The target is a DUF1330 domain-containing protein from Streptomyces palmae.

Target sequence: MADLPPGAHPRRDRGLRPPGPLRDHPPHHHAPDRRREDLTVMSAYVIAEAELTGDPRVVADYSAKLVSTIEPHGGRYLVRGAPWQVLEGESKAFTGVIEFPTPQAARRWYESPAYQEILPLRARNTRGTIMIFEGVSAP

Starting nanobody, numbered sequentially along the chain: EVQLVESGGGVVQPGGSLRLSCVASRIDYNFDFMAWYRQTPGNQRDWLATIVFRTNTYYADSVKGRFTVSRDNAKNTVYLQMNSLRPEDTALYYCRDDFYDYWGQGTLVTVSS

Predicted starting complex, target first:
Amino acid sequence: MADLPPGAHPRRDRGLRPPGPLRDHPPHHHAPDRRREDLTVMSAYVIAEAELTGDPRVVADYSAKLVSTIEPHGGRYLVRGAPWQVLEGESKAFTGVIEFPTPQAARRWYESPAYQEILPLRARNTRGTIMIFEGVSAP
Amino acid sequence: EVQLVESGGGVVQPGGSLRLSCVASRIDYNFDFMAWYRQTPGNQRDWLATIVFRTNTYYADSVKGRFTVSRDNAKNTVYLQMNSLRPEDTALYYCRDDFYDYWGQGTLVTVSS
Repeated sequence: MADLPPGAHPRRDRGLRPPGPLRDHPPHHHAPDRRREDLTVMSAYVIAEAELTGDPRVVADYSAKLVSTIEPHGGRYLVRGAPWQVLEGESKAFTGVIEFPTPQAARRWYESPAYQEILPLRARNTRGTIMIFEGVSAP
Repeated sequence: EVQLVESGGGVVQPGGSLRLSCVASRIDYNFDFMAWYRQTPGNQRDWLATIVFRTNTYYADSVKGRFTVSRDNAKNTVYLQMNSLRPEDTALYYCRDDFYDYWGQGTLVTVSS
């Protein structure tokens, strides 16, 4: 029964939760009816960490153009830049977090012609990772 | 609305030094691509230096070794220290937030005897 965390979360906030056992639900090879009524919408998060290896003006141009590529897919930027404070370990030069309504929307953004047109500006001038994560149940 | 305000320009002799300041009125804590440009009459603005992610700095060849960009996050201020100034450094100097494409009004530097 343990679930958690109620909806009074900030977000922080937003965004997050997990599990125990999870509720690893048993396999259901039965009727699909149950899939429809438990509509828990899970946002997705594109999380990028990168360091600059090339021309900062080209990366700035990419960053300025990026915003218009994410909005048609329902994306919104939540975090961008250097950490406010590094509490442990080492950080890359910048971190970005973009929220999308679903992982499929994030993938469609990444594969979109508009994003692919600007992707080389980042890829040729940075080293790092870009990953899609599925969020936990969050507000 | 964000305003960038440059200051510190003036008249200096060749070989001298000046420090320019660019104060941001409402740039959020994470503004990451601050740059200095300069312009002489009739020409496009030339890029001089960029500070990215608070610490990484990059310079045009024409000023490398003479100019240093830095920032003070507590004051929302970016600096351009200009040393060994030459008459060809005479120009109107601008700071710019390259991400949001905001420009300051410019501060004039004149290097002459």

Nothing was assayed: all structures and effects on binding are a model's predictions.

Trial 1 was F99Y in CDR3, which was predicted to be neutral. The binder's Phe99 lay against target Ser63, Ala64 and Arg80. Tyrosine kept those contacts in a shifted pose and added a hydrogen bond to Arg80, which may only have repaid the cost of taking the polar groups out of water. The starting design remained the template, the best so far on which the next swaps were made.

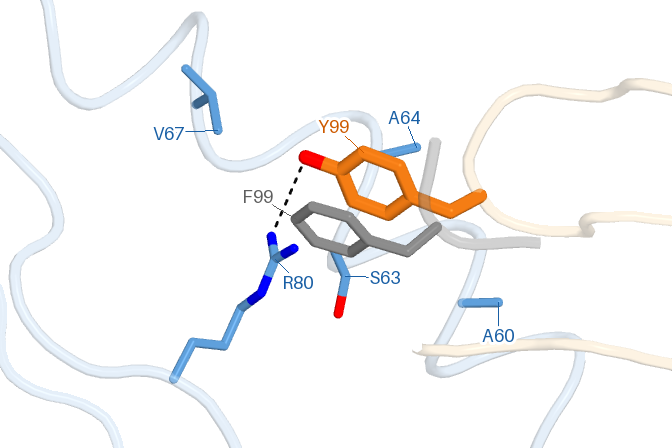
F99Y, with the old side chain gray, the new one orange, and target Ala60, Ser63, Ala64, Val67 and Arg80 blue. Only one of the repeated predictions is pictured each time, with dashes for its possible hydrogen bonds; a bond that most other predictions lack is treated as absent in the text.

Trial 2, D32T+V52I+F99L, had higher predicted affinity and became the template. In CDR1, Asp32 had formed a salt bridge with target Arg80, whereas the uncharged Thr32 rested on target Gly81, Ala82 and Phe94. In CDR2, Val52 had only grazed target Pro56, and the longer Ile52 reached the hydrophobic target residues Leu52 and Phe94. Leu99 kept target Arg80 but left Ser63 and Ala64. As the binder repositioned, its Phe33 gained target Pro56 and Phe94, and its Phe53 gained target Ala82. Better nonpolar packing is a plausible cause, though no single swap can be credited.

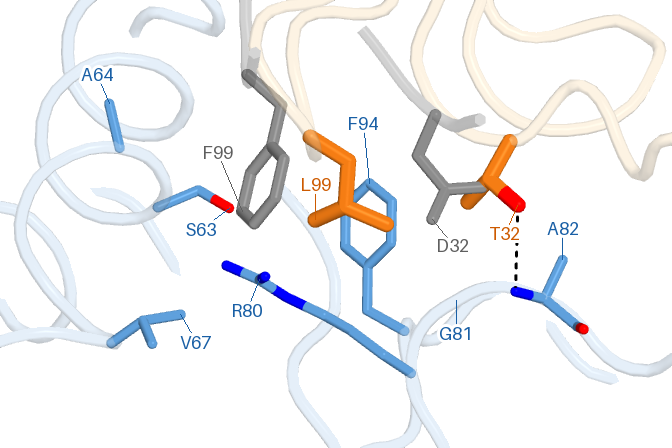
F99L and D32T among target Ser63, Ala64, Arg80, Gly81, Ala82 and Phe94.

In trial 3, the CDR2 swap T50Y was predicted to weaken binding greatly and was dropped. The binder's Thr50 sat against Pro56, in a target helix. With tyrosine there, the binder could not be placed reliably, so crowding by the much larger ring is only a possible explanation.

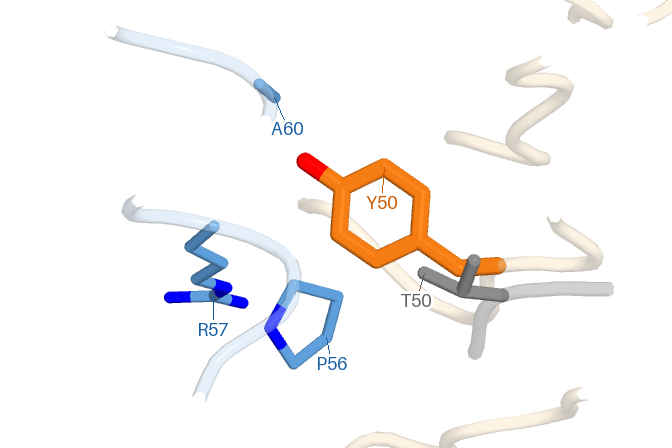
T50Y beside target Pro56, Arg57 and Ala60.

Trial 4 made D98S in CDR3, and the predicted effect was positive. Aspartate and serine both touched target Ala60, while the binder's Asp101 gained a contact with target Ala64. A smaller, uncharged residue may have let the loop settle against the helix in this background. Ser98 went into the template.

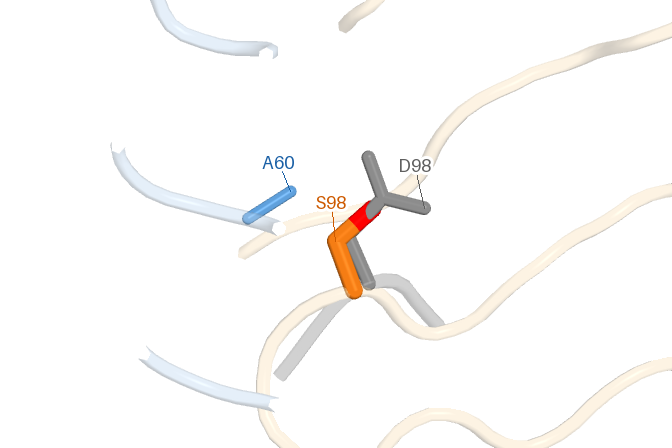
D98S next to target Ala60.

Trial 5 combined T50Y+N56G+Y100H and left predicted affinity about the same, so the template stood. Tyr50 extended from target Pro56 to Arg57 and Ala60, and binder position 56 had no stable contact either way. In CDR3, Tyr100 had leaned on target Arg80 and hydrogen-bonded to its backbone, but His100 only brushed it. The binder's Thr32 gained a hydrogen bond to the target's Ala82 backbone, and its Thr55 replaced its Ile52 against target Leu52. Its Phe53 traded target Lys92 and Phe94 for Pro83. Gains and losses may have cancelled.

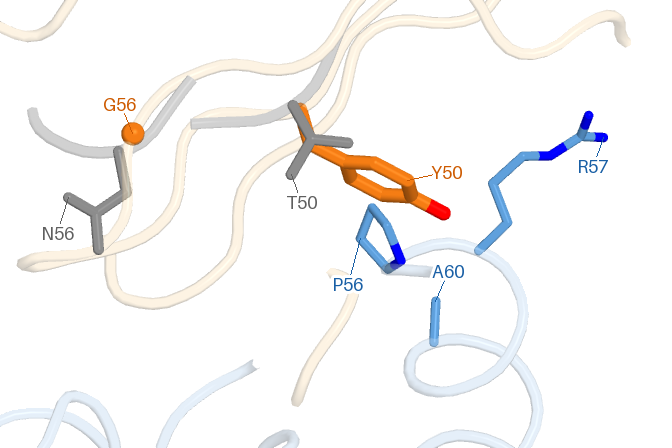
T50Y and N56G, with target Pro56, Arg57 and Ala60.

D28G, the CDR1 swap of trial 6, was predicted to boost binding and was carried forward. Neither Asp28 nor Gly28 made a lasting contact with the target, so direct contacts do not explain the result. The binder did move on the target, and glycine's backbone freedom may have allowed a better loop shape.

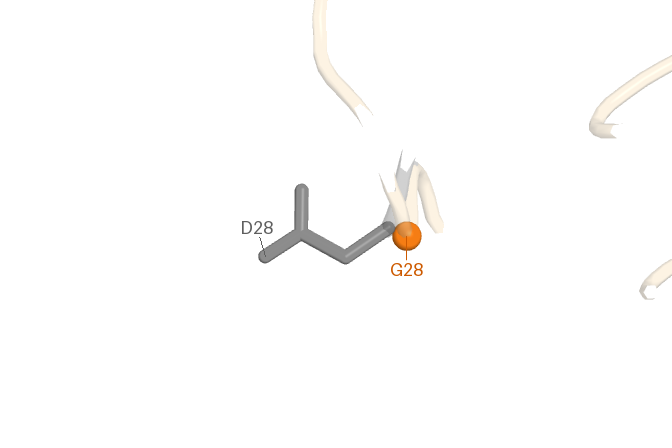
D28G, with no target residue near enough to be drawn.

Trial 7 applied T50Y to this new template, and predicted affinity was lower. Tyr50 again spanned target Pro56, Arg57 and Ala60, where threonine touched only Pro56. However, the pose changed, separating the binder's Ile52 from target Leu52 and its Ser98 from target Ala60. The ring seemed to win its contacts at the expense of other residues, and Thr50 stayed.

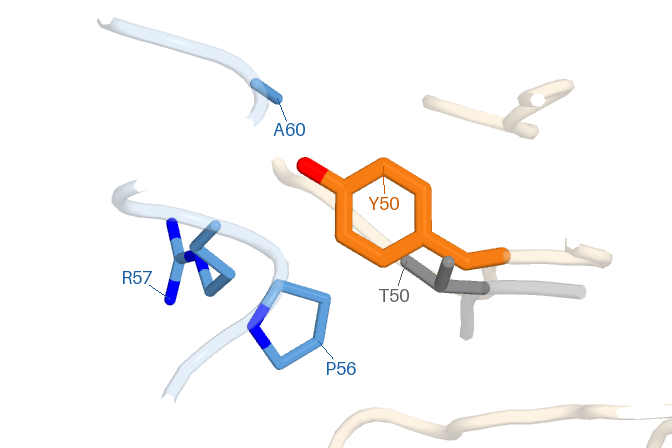
T50Y alongside target Pro56, Arg57 and Ala60.

Trial 8, S98D, was predicted to be deleterious. In the template, Ser98 touched target Ala60 and its backbone hydrogen-bonded to target Ser63. Asp98 kept the Ala60 contact but lost the bond as the binder shifted. Because that bond came from the main chain, the side chain probably acted through the position of the loop. The template was unchanged.

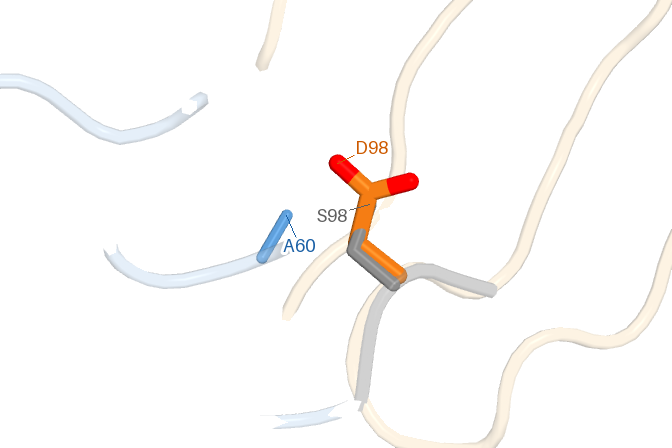
S98D beside target Ala60.

For trial 9, I52M+F53L+R96P, the predicted effect was strongly negative, and the swaps were discarded. The binder's Ile52 had rested on target Leu52 and Phe94, and its Phe53 on target Ala82, Lys92, Ala93 and Phe94. Arg96 in CDR3 had only skimmed target Ala60 and Ala64. The variant gave no trustworthy complex. It may have lost the hydrophobic fit of CDR2, or proline may have distorted the base of CDR3, but the effects cannot be separated.

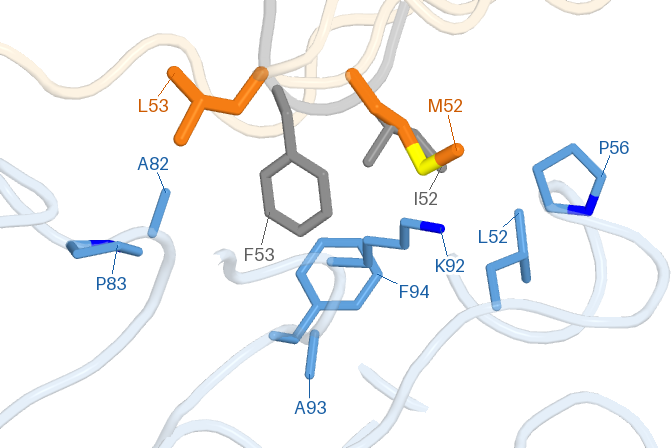
F53L and I52M, laid onto the earlier design's pose, with target Leu52, Ala82, Lys92, Ala93 and Phe94.

Trial 10, I52M+L99F, was predicted to diminish binding sharply. Met52 touched target Leu52 and Phe94, as isoleucine had. Leu99 had contacted target Met1 and Arg80, with hydrogen bonds from its backbone to target Ser63 and Arg80. In an altered pose, Phe99 kept the Arg80 interactions and reached target Gly81 and Phe94, but lost Met1 and the Ser63 bond. The bulkier ring or the more flexible methionine could have been responsible, and neither was kept.

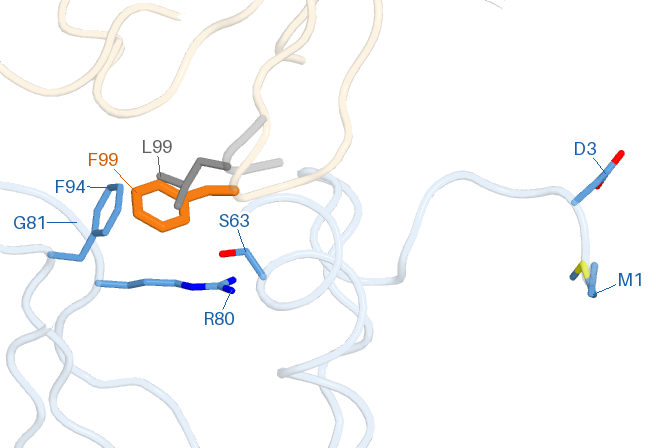
L99F among target Met1, Asp3, Ser63, Arg80, Gly81 and Phe94.

With F33I in CDR1, trial 11 gave far lower predicted affinity. The binder's Phe33 had bridged target Pro56, Val59 and Ala60 on the helix and Phe94 on a strand, while Ile33 touched only target Asp3. The binder moved, its Phe53 exchanged target Lys92 and Phe94 for Pro83, and its Leu99 lost the backbone bond to target Ser63. A shorter, branched side chain apparently could not fill the ring's place despite being hydrophobic. The template retained Phe33.

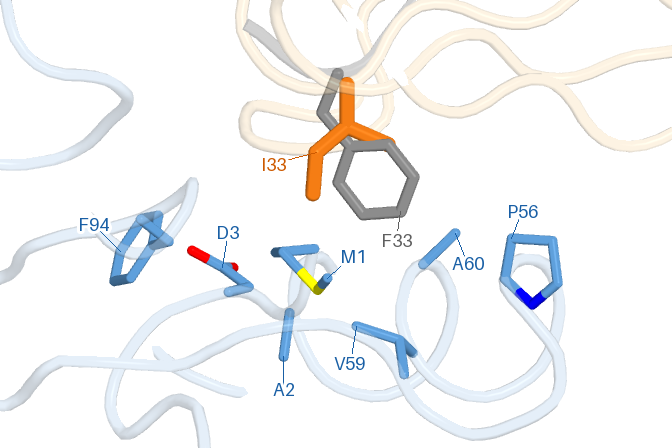
F33I with target Asp3, Pro56, Val59, Ala60 and Phe94.

Trial 12, N56G+S98D, was predicted to strengthen binding and became the template. Binder position 56 still had no stable target contact, and Asp98 again kept target Ala60 while losing the bond to Ser63. In the new pose, the binder's Phe53 left target Lys92 and Phe94 for Pro83. S98D alone had been unfavorable on the same template in trial 8, which points to N56G as the source of the gain, at least alongside Asp98. The contacts do not show why, though glycine may have eased a turn in CDR2.

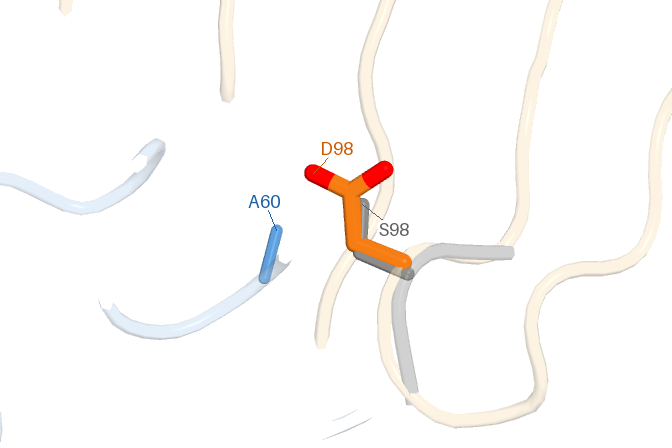
S98D near target Ala60.

In trial 13, Y100F was predicted to have little effect on binding. Phe100 still lay against target Arg80 but lacked tyrosine's hydrogen bond to that residue's backbone. This suggests that the ring mattered more than the hydroxyl, as aromatic rings stack well against arginine. Tyr100 remained in the template.

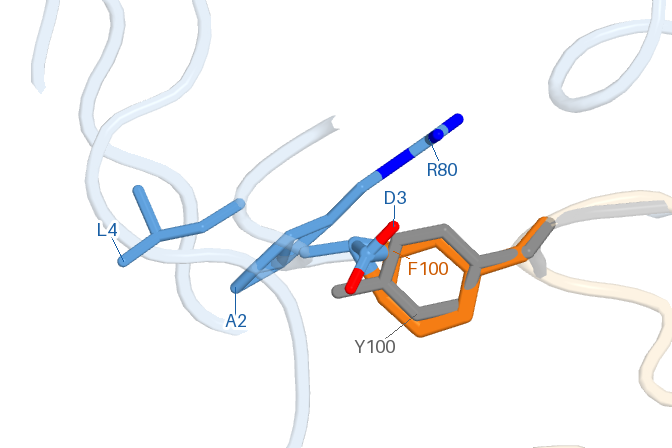
Y100F beside target Ala2, Asp3, Leu4 and Arg80.

Trial 14, F33L+Y58V+L99Y, was predicted to be highly deleterious and was not kept. In the template, Phe33 met target Pro56, Val59, Ala60 and Phe94, Tyr58 in CDR2 covered target Leu52 and Pro56, and Leu99 held target Arg80. No dependable binding arrangement emerged for the variant. Removing the rings around target Pro56 is a likely cause, in line with trial 11, but each swap's share is unknown.

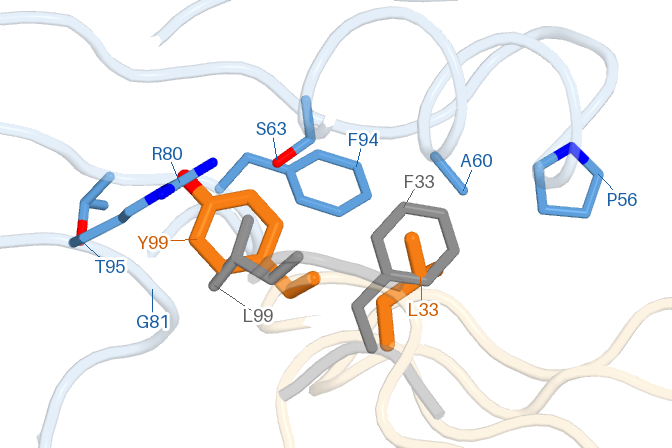
L99Y and F33L with target Pro56, Ala60, Ser63, Arg80, Gly81 and Phe94.

Trial 15 introduced L99H, whose predicted effect was negative. Like leucine, His99 touched target Arg80 and bonded to it through the binder's backbone, and it also reached target Phe94. The binder shifted, its Thr32 lost target Phe94 and the bond to the Ala82 backbone, and its Phe53 lost target Pro83. Histidine may have intruded on space that Thr32 used better, and the template kept leucine.

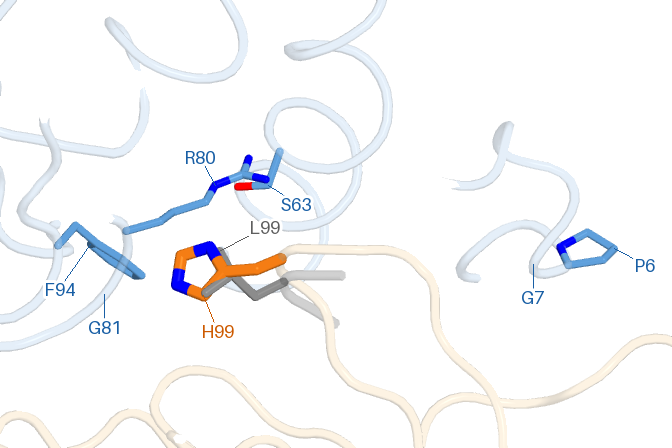
L99H among target Pro6, Gly7, Ser63, Arg80, Gly81 and Phe94.

L99Y, in trial 16, was predicted to weaken binding and was set aside. Tyr99 preserved the interactions with target Arg80 and added Gly81, but the binder's Phe53 again lost target Pro83. Since tyrosine and phenylalanine were about equal in trial 1, the results suggest that leucine fit this position better than the rings tried.

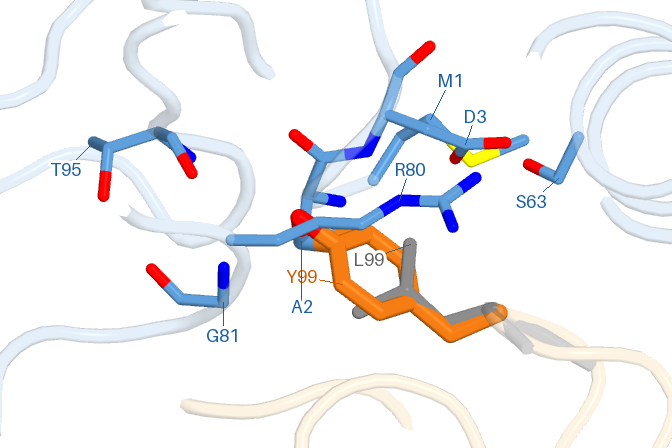
L99Y with target Met1, Ser63, Arg80, Gly81 and Thr95.

Trial 17 was Y58L+Y100R, and predicted affinity was much lower. The binder's Tyr58 had covered target Leu52 and Pro56, and its Tyr100 had lain along target Arg80 and bonded to its backbone. The variant's position on the target was too uncertain to read contacts from. Leucine may have covered the nonpolar patch poorly, and Arg100 may have been repelled by target Arg80, but neither swap was tested alone. The template stayed as it was.

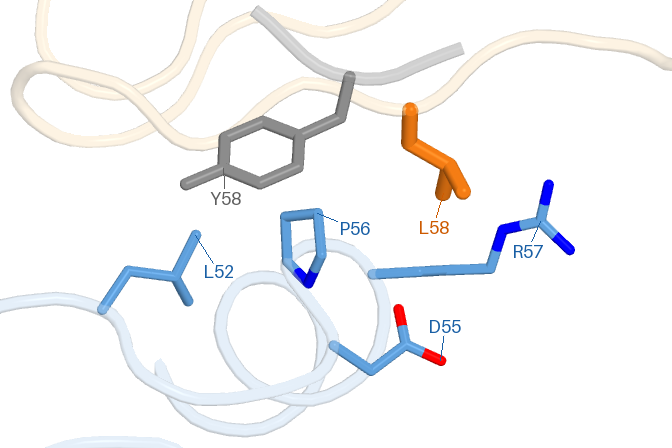
Y58L near target Leu52, Asp55, Pro56 and Arg57.

The best design was the template from trial 12, which carried D28G+D32T+V52I+N56G+F99L, with position 98 back at its original aspartate. Its predicted affinity was far higher than that of the starting nanobody, and its interface was modelled with confidence.

Final sequence: EVQLVESGGGVVQPGGSLRLSCVASRIGYNFTFMAWYRQTPGNQRDWLATIIFRTGTYYADSVKGRFTVSRDNAKNTVYLQMNSLRPEDTALYYCRDDLYDYWGQGTLVTVSS

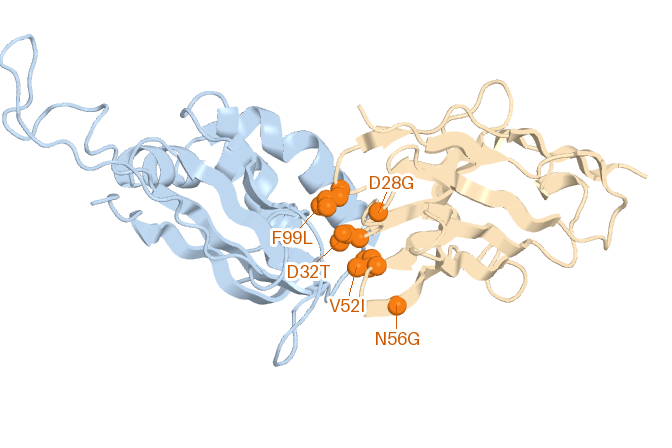
The whole final complex, with the target pale blue, the binder pale orange and side chains that differ from the start as orange spheres.

For this target, the predictions favor a binder that covers the nonpolar surface formed by target Leu52, Pro56, Val59, Ala60 and Phe94. The clearest preferences on the binder are the aromatic Phe33, a compact Thr50 and an aliphatic Leu99 whose backbone bonds to target Arg80. The small, uncharged Thr32, the branched Ile52 and the rings of Phe53 and Tyr58 complete the binder's packing, although they were only changed in combinations. At binder position 100, either tyrosine or phenylalanine suits target Arg80.

Glycine is favored at binder positions 28 and 56, away from direct contact. Serine was preferred at 98 in single swaps, yet aspartate was tolerated alongside Gly56. The final model also pairs binder Asn30 with the target's Ala82 backbone, binder Trp47 with target Arg57, binder Asp101 with target Ala64, and binder Arg54 with target Glu90 in a salt bridge, but those positions were never varied.

The predictions argue against tyrosine at binder position 50, rings in place of Leu99 and an aliphatic replacement for Phe33. Less directly, they caution against removing the rings at 53 and 58 or placing a positive charge at 100. Extra contacts from a larger side chain were no guarantee of higher predicted affinity, especially when other binder residues lost theirs.